# Mutating a nanobody against a meta cleavage enzyme subunit

The target was a subunit of a meta cleavage enzyme from Pseudomonadota.

Target sequence: MGTTASYPVNRLMQELFTNPGNVELFRADREALYERYGLSSAQRAALDEGGFGALTAVGLHPVLQMHHFMLTNPMAPDFVSVKAYRKMVDRNG

Starting nanobody, numbered sequentially along its chain: QVQLVESGGGVVQPGRSLRLSCAASGFTSSIDVMGWYRQAPGKQRELVASILVQFGLTNYADSVKGRFTISRDNSKNTMYLQMNSLKPEDTAVYYCATVIFRGGGIYMYWGQGTQVTVSS

The two are predicted to dock like this:
Amino acid sequence: MGTTASYPVNRLMQELFTNPGNVELFRADREALYERYGLSSAQRAALDEGGFGALTAVGLHPVLQMHHFMLTNPMAPDFVSVKAYRKMVDRNG
Amino acid sequence: QVQLVESGGGVVQPGRSLRLSCAASGFTSSIDVMGWYRQAPGKQRELVASILVQFGLTNYADSVKGRFTISRDNSKNTMYLQMNSLKPEDTAVYYCATVIFRGGGIYMYWGQGTQVTVSS
């Protein structure tokens, strides 16, 4: 899960992946979640901006980067097949 | 200021190969996806191949799997599409594209297109 500094952003994104009800809170008041998980300014900026370069720079795990991408971009499935996504998870998991 | 320049299109016989190139310049943000789309007459533009730049993860349309290969030059913002075993149904205008994901938005940039014609 990256470095100790990256733990908060990975924990937050893991929570969104495992608890779908929190997706609505993220959409409605993401700053409350950022505060709850103690995200740094850089981590918050990366989650707000998106993009794999920015997410990698704050140490977000690749599988969680893909989840963030799928969560925040309705057209994401056009670029990522289910098979390719599974291969990525297997390689990193 | 952003430019995508395709090259390598042409007229070839079935069974032959072509290699398309795309040079990207003028981008101020990291490119997240690079890809090739094609559009045949009377049809919608379709994704042919893409690569997620950060991960090197490729995706191909079913109709080209095993025949086409997308790749990147690691030292440049240049990508390639190697098209082997070309068929008449591959005839189309091929477009280089880049995709940047920012703030929940998708920003797509397109080249001018290069014609590929496969006929006997």

All structures and outcomes came from comparing computer predictions, and none was measured.

## Design 1: L52I

With L52I in CDR2, predicted binding was stronger. The binder's Leu52 had rested against target Phe52, Met66 and Val80. Isoleucine gave up Val80, while binder Phe55 gained target Gln65. Branching nearer the backbone may have settled the loop better on this hydrophobic surface. This design became the parent sequence, the basis for further mutations.

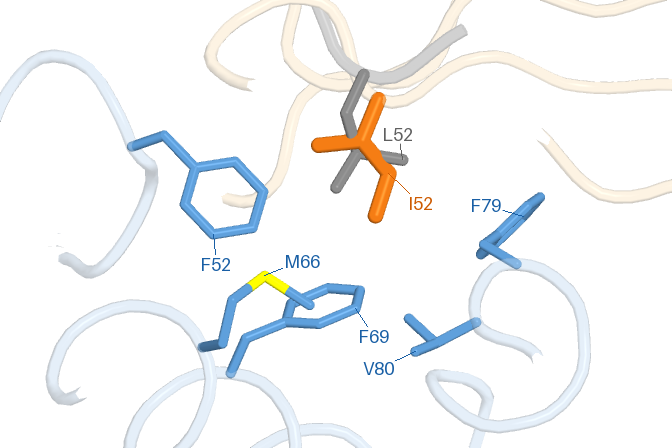
L52I near target Phe52, Met66 and Val80, with the old side chain gray, the new one orange and target residues blue. Each close-up shows one of several predicted models, with close polar atoms joined by dashes; the text counts only contacts that most of the models share.

## Design 2: F55L

The CDR2 mutation F55L made the nanobody far less likely to bind, by the model. Phe55 had touched target Phe52, Pro62, Gln65, Met66 and Met88, whereas the leucine variant could not be placed reliably. In this parent sequence, the loop may have depended on the ring's broad reach.

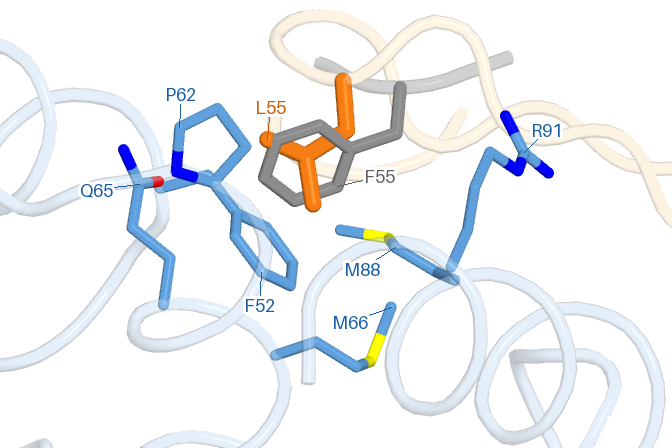
F55L beside target Phe52, Pro62, Gln65, Met66 and Met88.

## Design 3: L57W, N59L and R102K

Combining L57W and N59L in CDR2 with R102K in CDR3 was computed to be highly unfavorable. Leu57 had lain against target Met66, Ala84 and Met88. Asn59 had hydrogen-bonded to the backbone of target Asp78 and touched Phe79, while Arg102 only grazed Glu49. No dependable complex emerged. Tryptophan's bulk or the loss of asparagine's amide could have been responsible, but the effects were not separated.

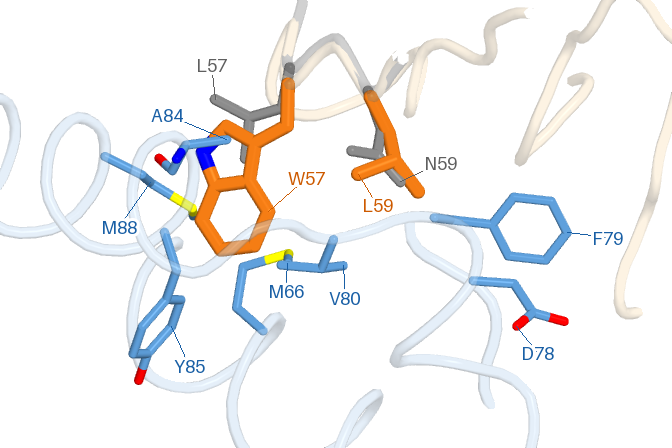
L57W and N59L laid onto the parent's pose, near target Met66, Asp78, Phe79 and Met88.

## Design 4: D32G

The modelled interaction got much weaker with D32G in CDR1. Asp32 had leaned on target Phe52 and hydrogen-bonded to its backbone, and without it the binder's position was uncertain. Glycine has no side chain and makes a loop more flexible, so it probably removed an anchor.

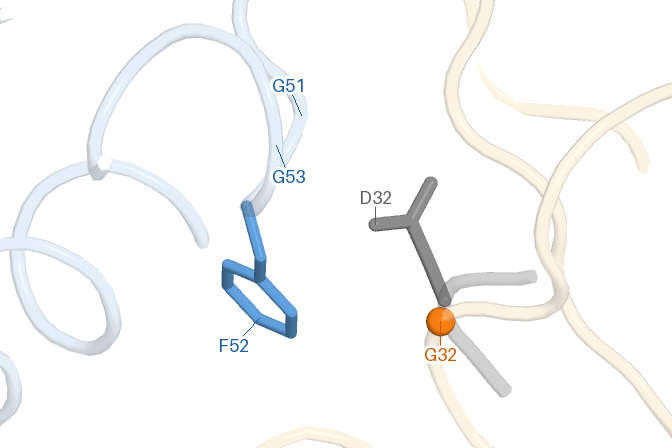
D32G next to target Gly51, Phe52 and Gly53.

## Design 5: L57I

L57I in CDR2 left predicted binding about the same. Leucine had packed against target Met66, Ala84 and Met88, which isoleucine only brushed. A looser fit from an equally large hydrophobic side chain seemed tolerable, but the parent sequence kept leucine.

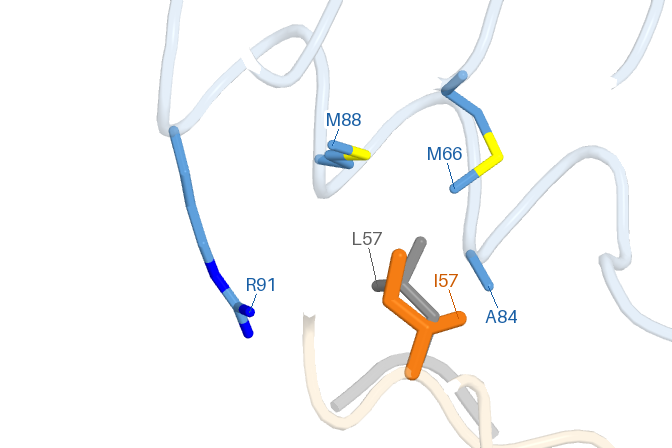
L57I facing target Met66, Ala84 and Met88.

## Design 6: L57G

Predicted binding was far weaker after L57G at the same position. Glycine removed the side chain that had met target Met66, Ala84 and Met88, and the model found no convincing arrangement. Set beside isoleucine, this suggested a need for some hydrophobic bulk, a less flexible backbone, or both.

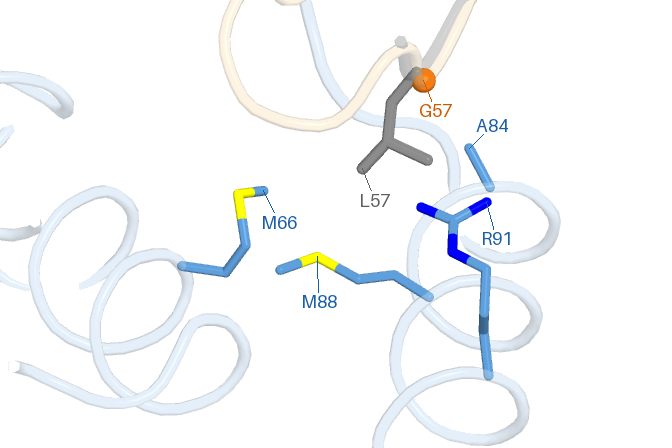
L57G laid onto the parent's pose, beside target Met66, Ala84 and Met88.

## Design 7: F55Q

F55Q in CDR2 was computed to be strongly unfavorable. Phenylalanine had covered the largely nonpolar patch around target Phe52, Pro62 and Met66. Glutamine's polar amide was probably a poor match for that patch, although the structure was too uncertain to show new contacts.

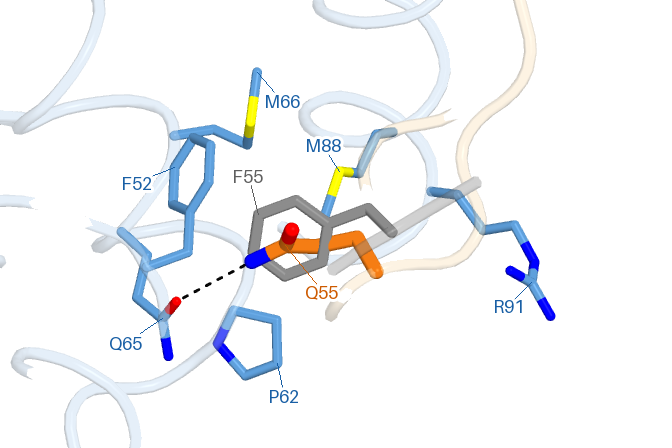
F55Q among target Phe52, Pro62, Gln65 and Met66.

## Design 8: F55I, R102G and I106Y

A design carrying F55I in CDR2 with R102G and I106Y in CDR3 was much less likely to bind, by the model. It replaced the ring on the target's Phe52 patch, the arginine skimming Glu49 and the isoleucine against Met75, and gave no trustworthy complex. Losing the ring was a plausible cause, though either CDR3 mutation could have contributed.

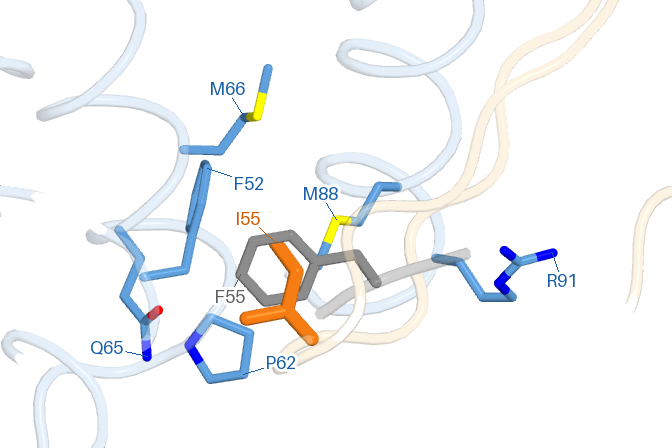
F55I near target Phe52, Pro62, Met66 and Met88.

## Design 9: N59L

On its own, N59L in CDR2 made the modelled interaction much weaker. Leucine's side chain could not reproduce asparagine's hydrogen bond to the backbone of target Asp78, which may explain why the binder lost its defined placement. Even beside target Phe79, added hydrophobicity did not compensate. This mutation could have sufficed to undermine design 3.

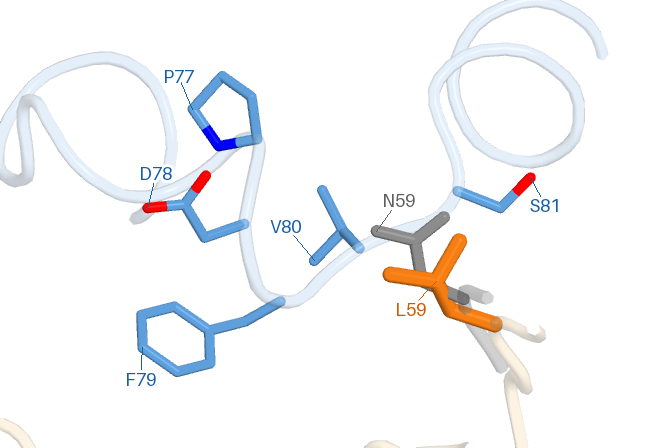
N59L alongside target Asp78, Phe79 and Val80.

## Design 10: I52F

I52F in CDR2 weakened predicted binding sharply. Isoleucine had fitted against target Phe52 and Met66, but the variant had no reliable fit. Since both leucine and isoleucine had been accommodated, the larger, rigid ring probably crowded the site.

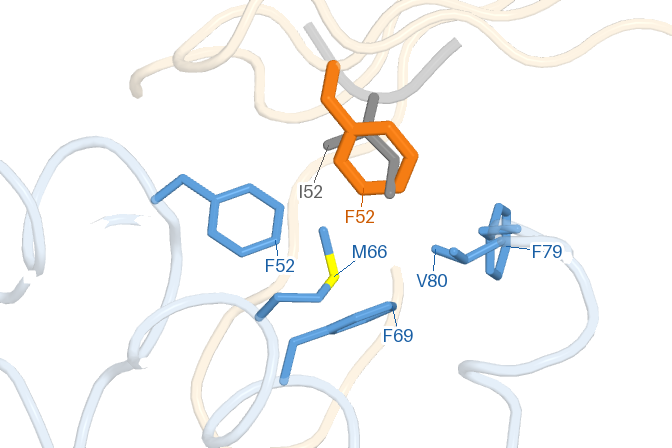
The binder's I52F near target Phe52, Met66, Phe69 and Val80.

## Design 11: F55D, T58W and N59I

Together, the CDR2 mutations F55D, T58W and N59I were computed to be very unfavorable. A charge replaced the ring on the target's Phe52 patch, a bulky tryptophan replaced a threonine that scarcely reached Ala84, and the amide bonded to Asp78 disappeared. Any of these could have hurt, and the uncertain structure could not distinguish them.

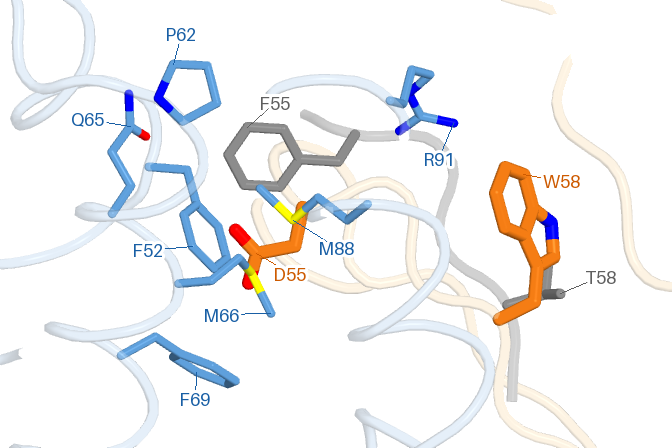
F55D and T58W laid onto the parent's pose, with target Phe52, Pro62, Met66 and Met88.

## Design 12: F55M

By the model, F55M in CDR2 left the nanobody far less likely to bind. No credible contacts replaced those of the ring with target Phe52, Pro62 and their neighbors. Methionine is nonpolar but flexible, so hydrophobicity alone appeared insufficient in this parent sequence.

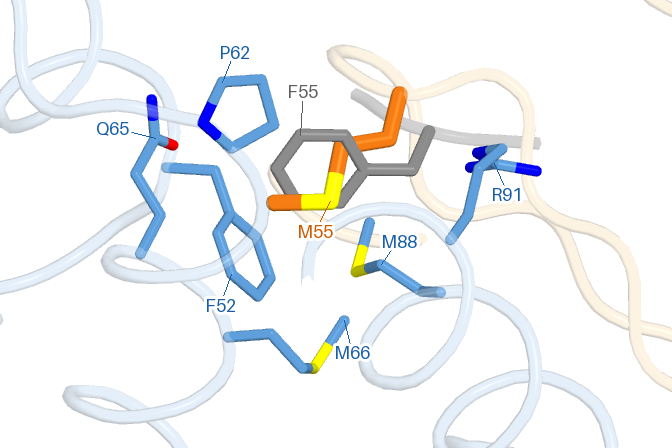
F55M beside target Phe52, Pro62, Met66 and Met88.

## Design 13: I106F

The modelled interaction got stronger with I106F in CDR3. Both side chains lay against target Met75, but other contacts appeared: binder Ser50 and Ile52 reached target Phe79, and binder Phe101 reached target Phe52. Aromatic rings pair well with methionine sulfur, and this one may also have shifted how the binder sat. I106F joined L52I in the parent sequence.

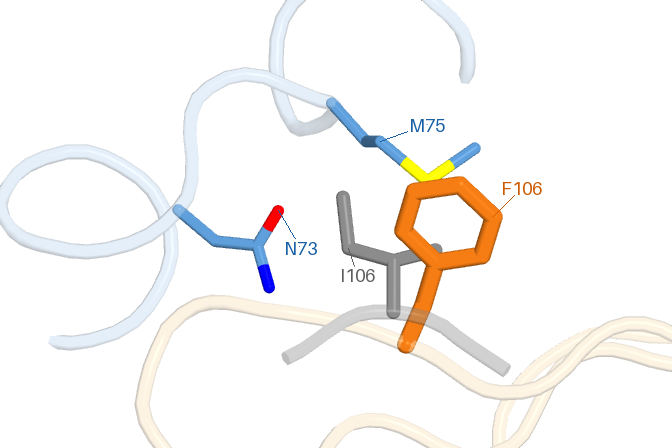
I106F next to target Asn73 and Met75.

## Design 14: F55T, R102P and G105Q

Predicted binding became much weaker when F55T in CDR2 accompanied R102P and G105Q in CDR3. Phe55 had covered its hydrophobic patch, Arg102 had skimmed target Glu49 through Gly51, and the Gly105 backbone had hydrogen-bonded to target Asn73. The variant could not be positioned with confidence. Threonine offered less nonpolar surface, while adding proline and removing glycine may have distorted CDR3.

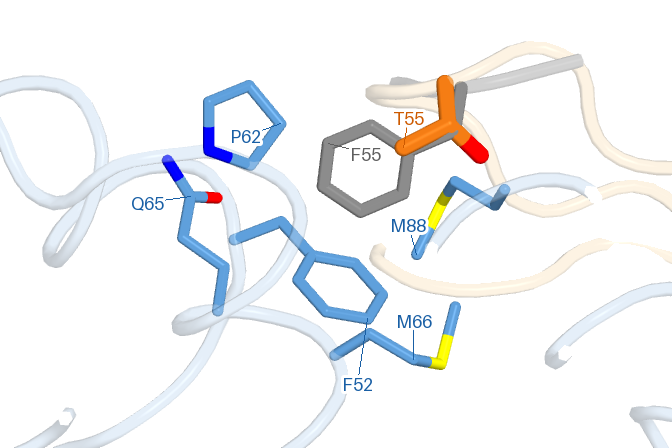
F55T near target Phe52, Pro62, Gln65 and Met66.

## Design 15: F55T, L57G and R102P

F55T and L57G in CDR2, with R102P in CDR3, were computed to be severely unfavorable. The replaced residues had met the target's Phe52 patch, Ala84 and, lightly, Glu49 through Gly51. No clear binding arrangement remained. Shrinking both CDR2 side chains probably cost packing, though a contribution from proline could not be excluded.

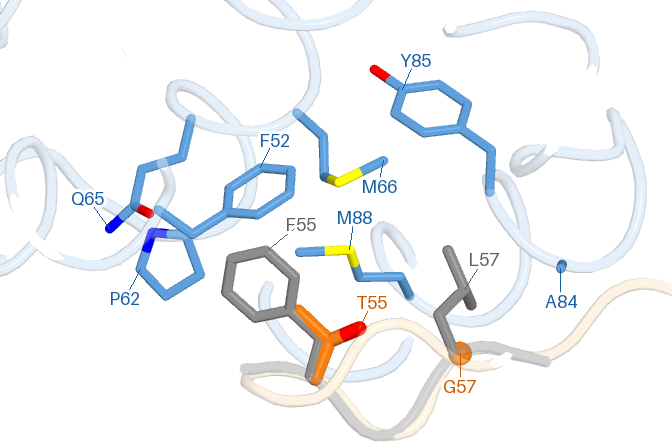
F55T and L57G laid onto the parent's pose, near target Phe52, Met66, Ala84 and Met88.

## Design 16: M108I

The modelled interaction was essentially unchanged by M108I in CDR3. Neither side chain held a steady contact with the target, which probably explained the indifference. Binder Phe101 lost its contact with target Asn73 at no evident cost, and the parent sequence retained Met108.

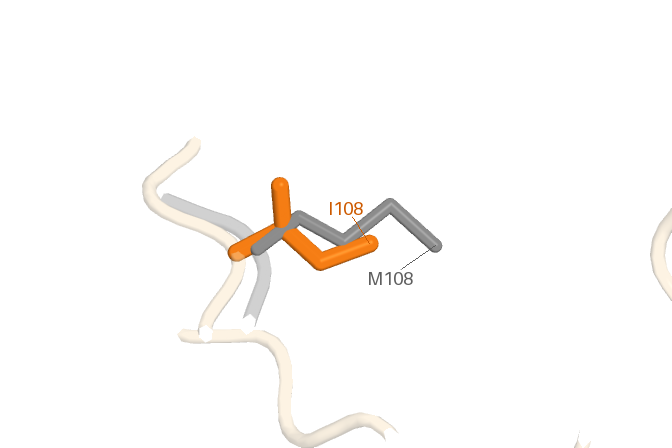
M108I, with no target residue close enough to be drawn.

## Design 17: F101V

F101V in CDR3 made the nanobody more likely to bind, by the model. Phenylalanine had touched target Phe52, Phe69, Asn73 and Phe79, whereas valine sat against Gly50, Gly51 and Phe69. Binder Val99 gained packing with target Phe79, the Gly103 backbone hydrogen-bonded to target Glu49, and Gly104 bonded backbone to backbone with target Asp48. The bond between Gly105 and target Asn73 was lost. The smaller side chain may have let CDR3 lie closer to the target's main chain, and F101V entered the parent sequence.

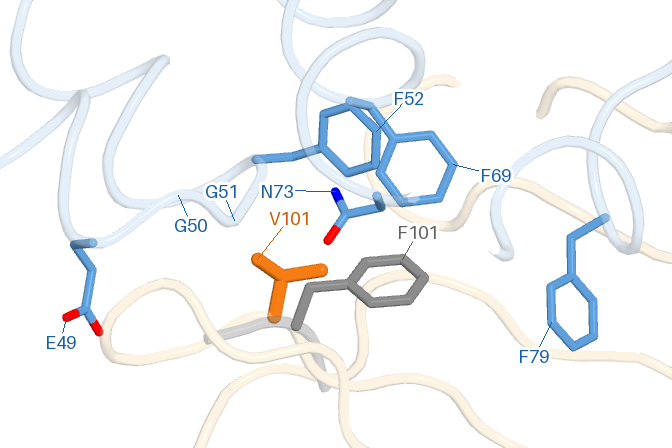
F101V among target Gly50, Gly51, Phe52, Phe69 and Phe79.

## Design 18: L57Y, G104Y and M108L

With L57Y in CDR2 and G104Y and M108L in CDR3, predicted binding was weaker. Where Leu57 had only grazed target Met88, Tyr57 met Met66, Val80 and Ala84 and hydrogen-bonded to the Ser81 backbone. Tyr104 lay against target Arg30, Leu47, Asp48, His68 and Thr72, bonding to Arg30 and the Leu47 backbone. Position 108 still made no steady contact.

However, the backbone bonds from binder positions 103 and 104 to target Asp48 and Glu49 disappeared, and Phe106 left target Phe69 and Asn73, although Gly105 regained its Asn73 bond. The new contacts may not have repaid the disturbance to CDR3. None of these mutations was kept.

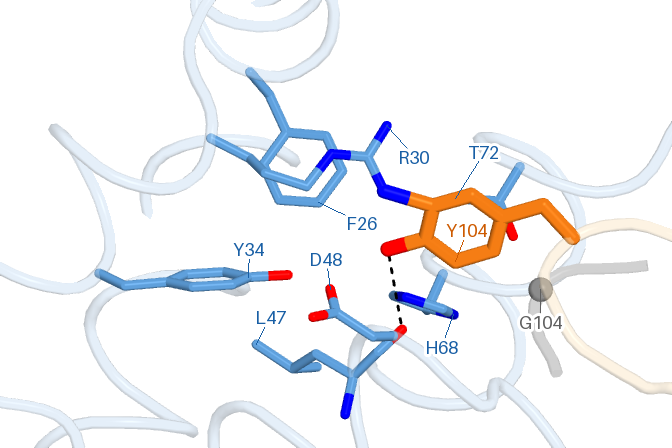
G104Y near target Arg30, Leu47, Asp48, His68 and Thr72.

## Design 19: F55L, L57I and M108D

The combination of F55L and L57I in CDR2 with M108D in CDR3 was computed to be favorable. Leu55 kept target Phe52 and Pro62 but released Gln65 and Met66. Ile57 packed against target Met88, which leucine had only brushed, and Asp108 reached target Phe79, where methionine had lacked a steady partner. Binder Val33 moved from target Phe79 to Val80. In the binder's framework, Leu47 exchanged target Asp78 and Phe79 for Val80, and Tyr37 gained a hydrogen bond to the Phe79 backbone.

In an earlier parent sequence, F55L alone had been computed to be highly unfavorable and L57I neutral. The rearrangement around target Phe79, or the intervening CDR3 mutations, may have made the ring dispensable. No single mutation could be credited, and all three were kept.

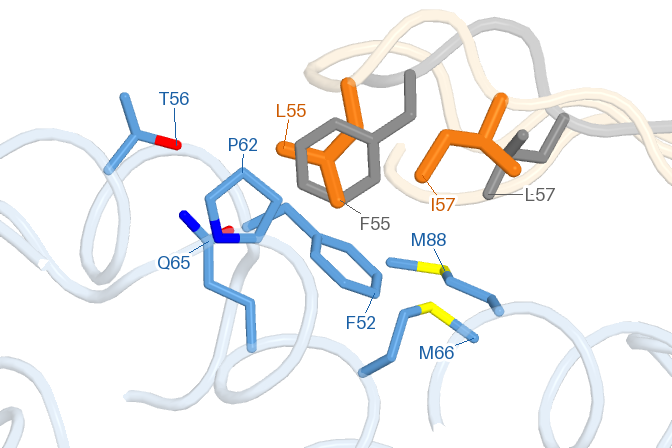
F55L and L57I beside target Phe52, Pro62, Met66 and Met88.

## The resulting nanobody

Design 19 was the best overall, carrying L52I, F55L, L57I, F101V, I106F and M108D. Its predicted binding was far stronger than that of the starting nanobody, and its interface was modelled with confidence.

Final sequence: QVQLVESGGGVVQPGRSLRLSCAASGFTSSIDVMGWYRQAPGKQRELVASIIVQLGITNYADSVKGRFTISRDNSKNTMYLQMNSLKPEDTAVYYCATVIVRGGGFYDYWGQGTQVTVSS

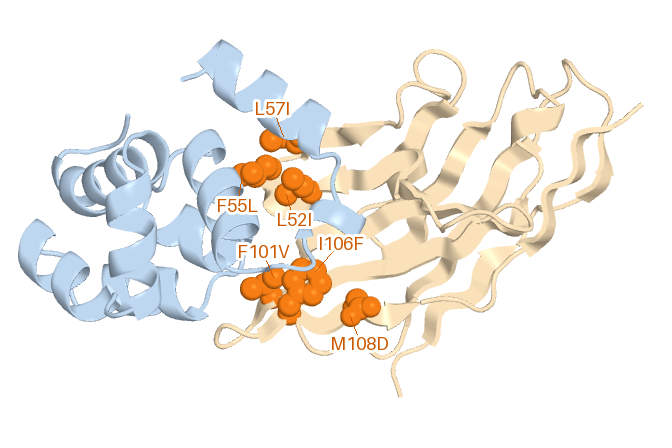
The whole final complex, with the target pale blue, the binder pale orange and the side chains that differ from the start as orange spheres.

## What the predictions favored

Against target Phe52, Pro62, Met66 and Met88, the predictions favored well-fitted hydrophobic side chains in CDR2: isoleucine at 52, leucine or isoleucine at 57, and phenylalanine at 55, with leucine accepted there only in the final combination. They also favored keeping the binder's polar Asp32, bonded to the backbone of target Phe52, and Asn59, although the latter ended up against target Ala84 without its earlier hydrogen bond.

In CDR3, the model preferred a small valine at 101 and an aromatic ring at 106 near target Met75. Glycines at 103 and 104 supplied backbone hydrogen bonds to target Asp48 and Glu49. Target Phe79 was surrounded by binder Tyr37, Val99, Asp108 and Trp110, and binder Asp62 formed a salt bridge with target Lys83, though of these positions only 108 was mutated.

The predictions argued against glycine at binder positions 32 and 57, phenylalanine at 52, leucine at 59, and polar residues or methionine at 55. They also disfavored a combination that added bulky contacts while losing CDR3's backbone bonds to target Asp48 and Glu49. As position 55 showed, the preferred side chain could depend on the rest of the binder.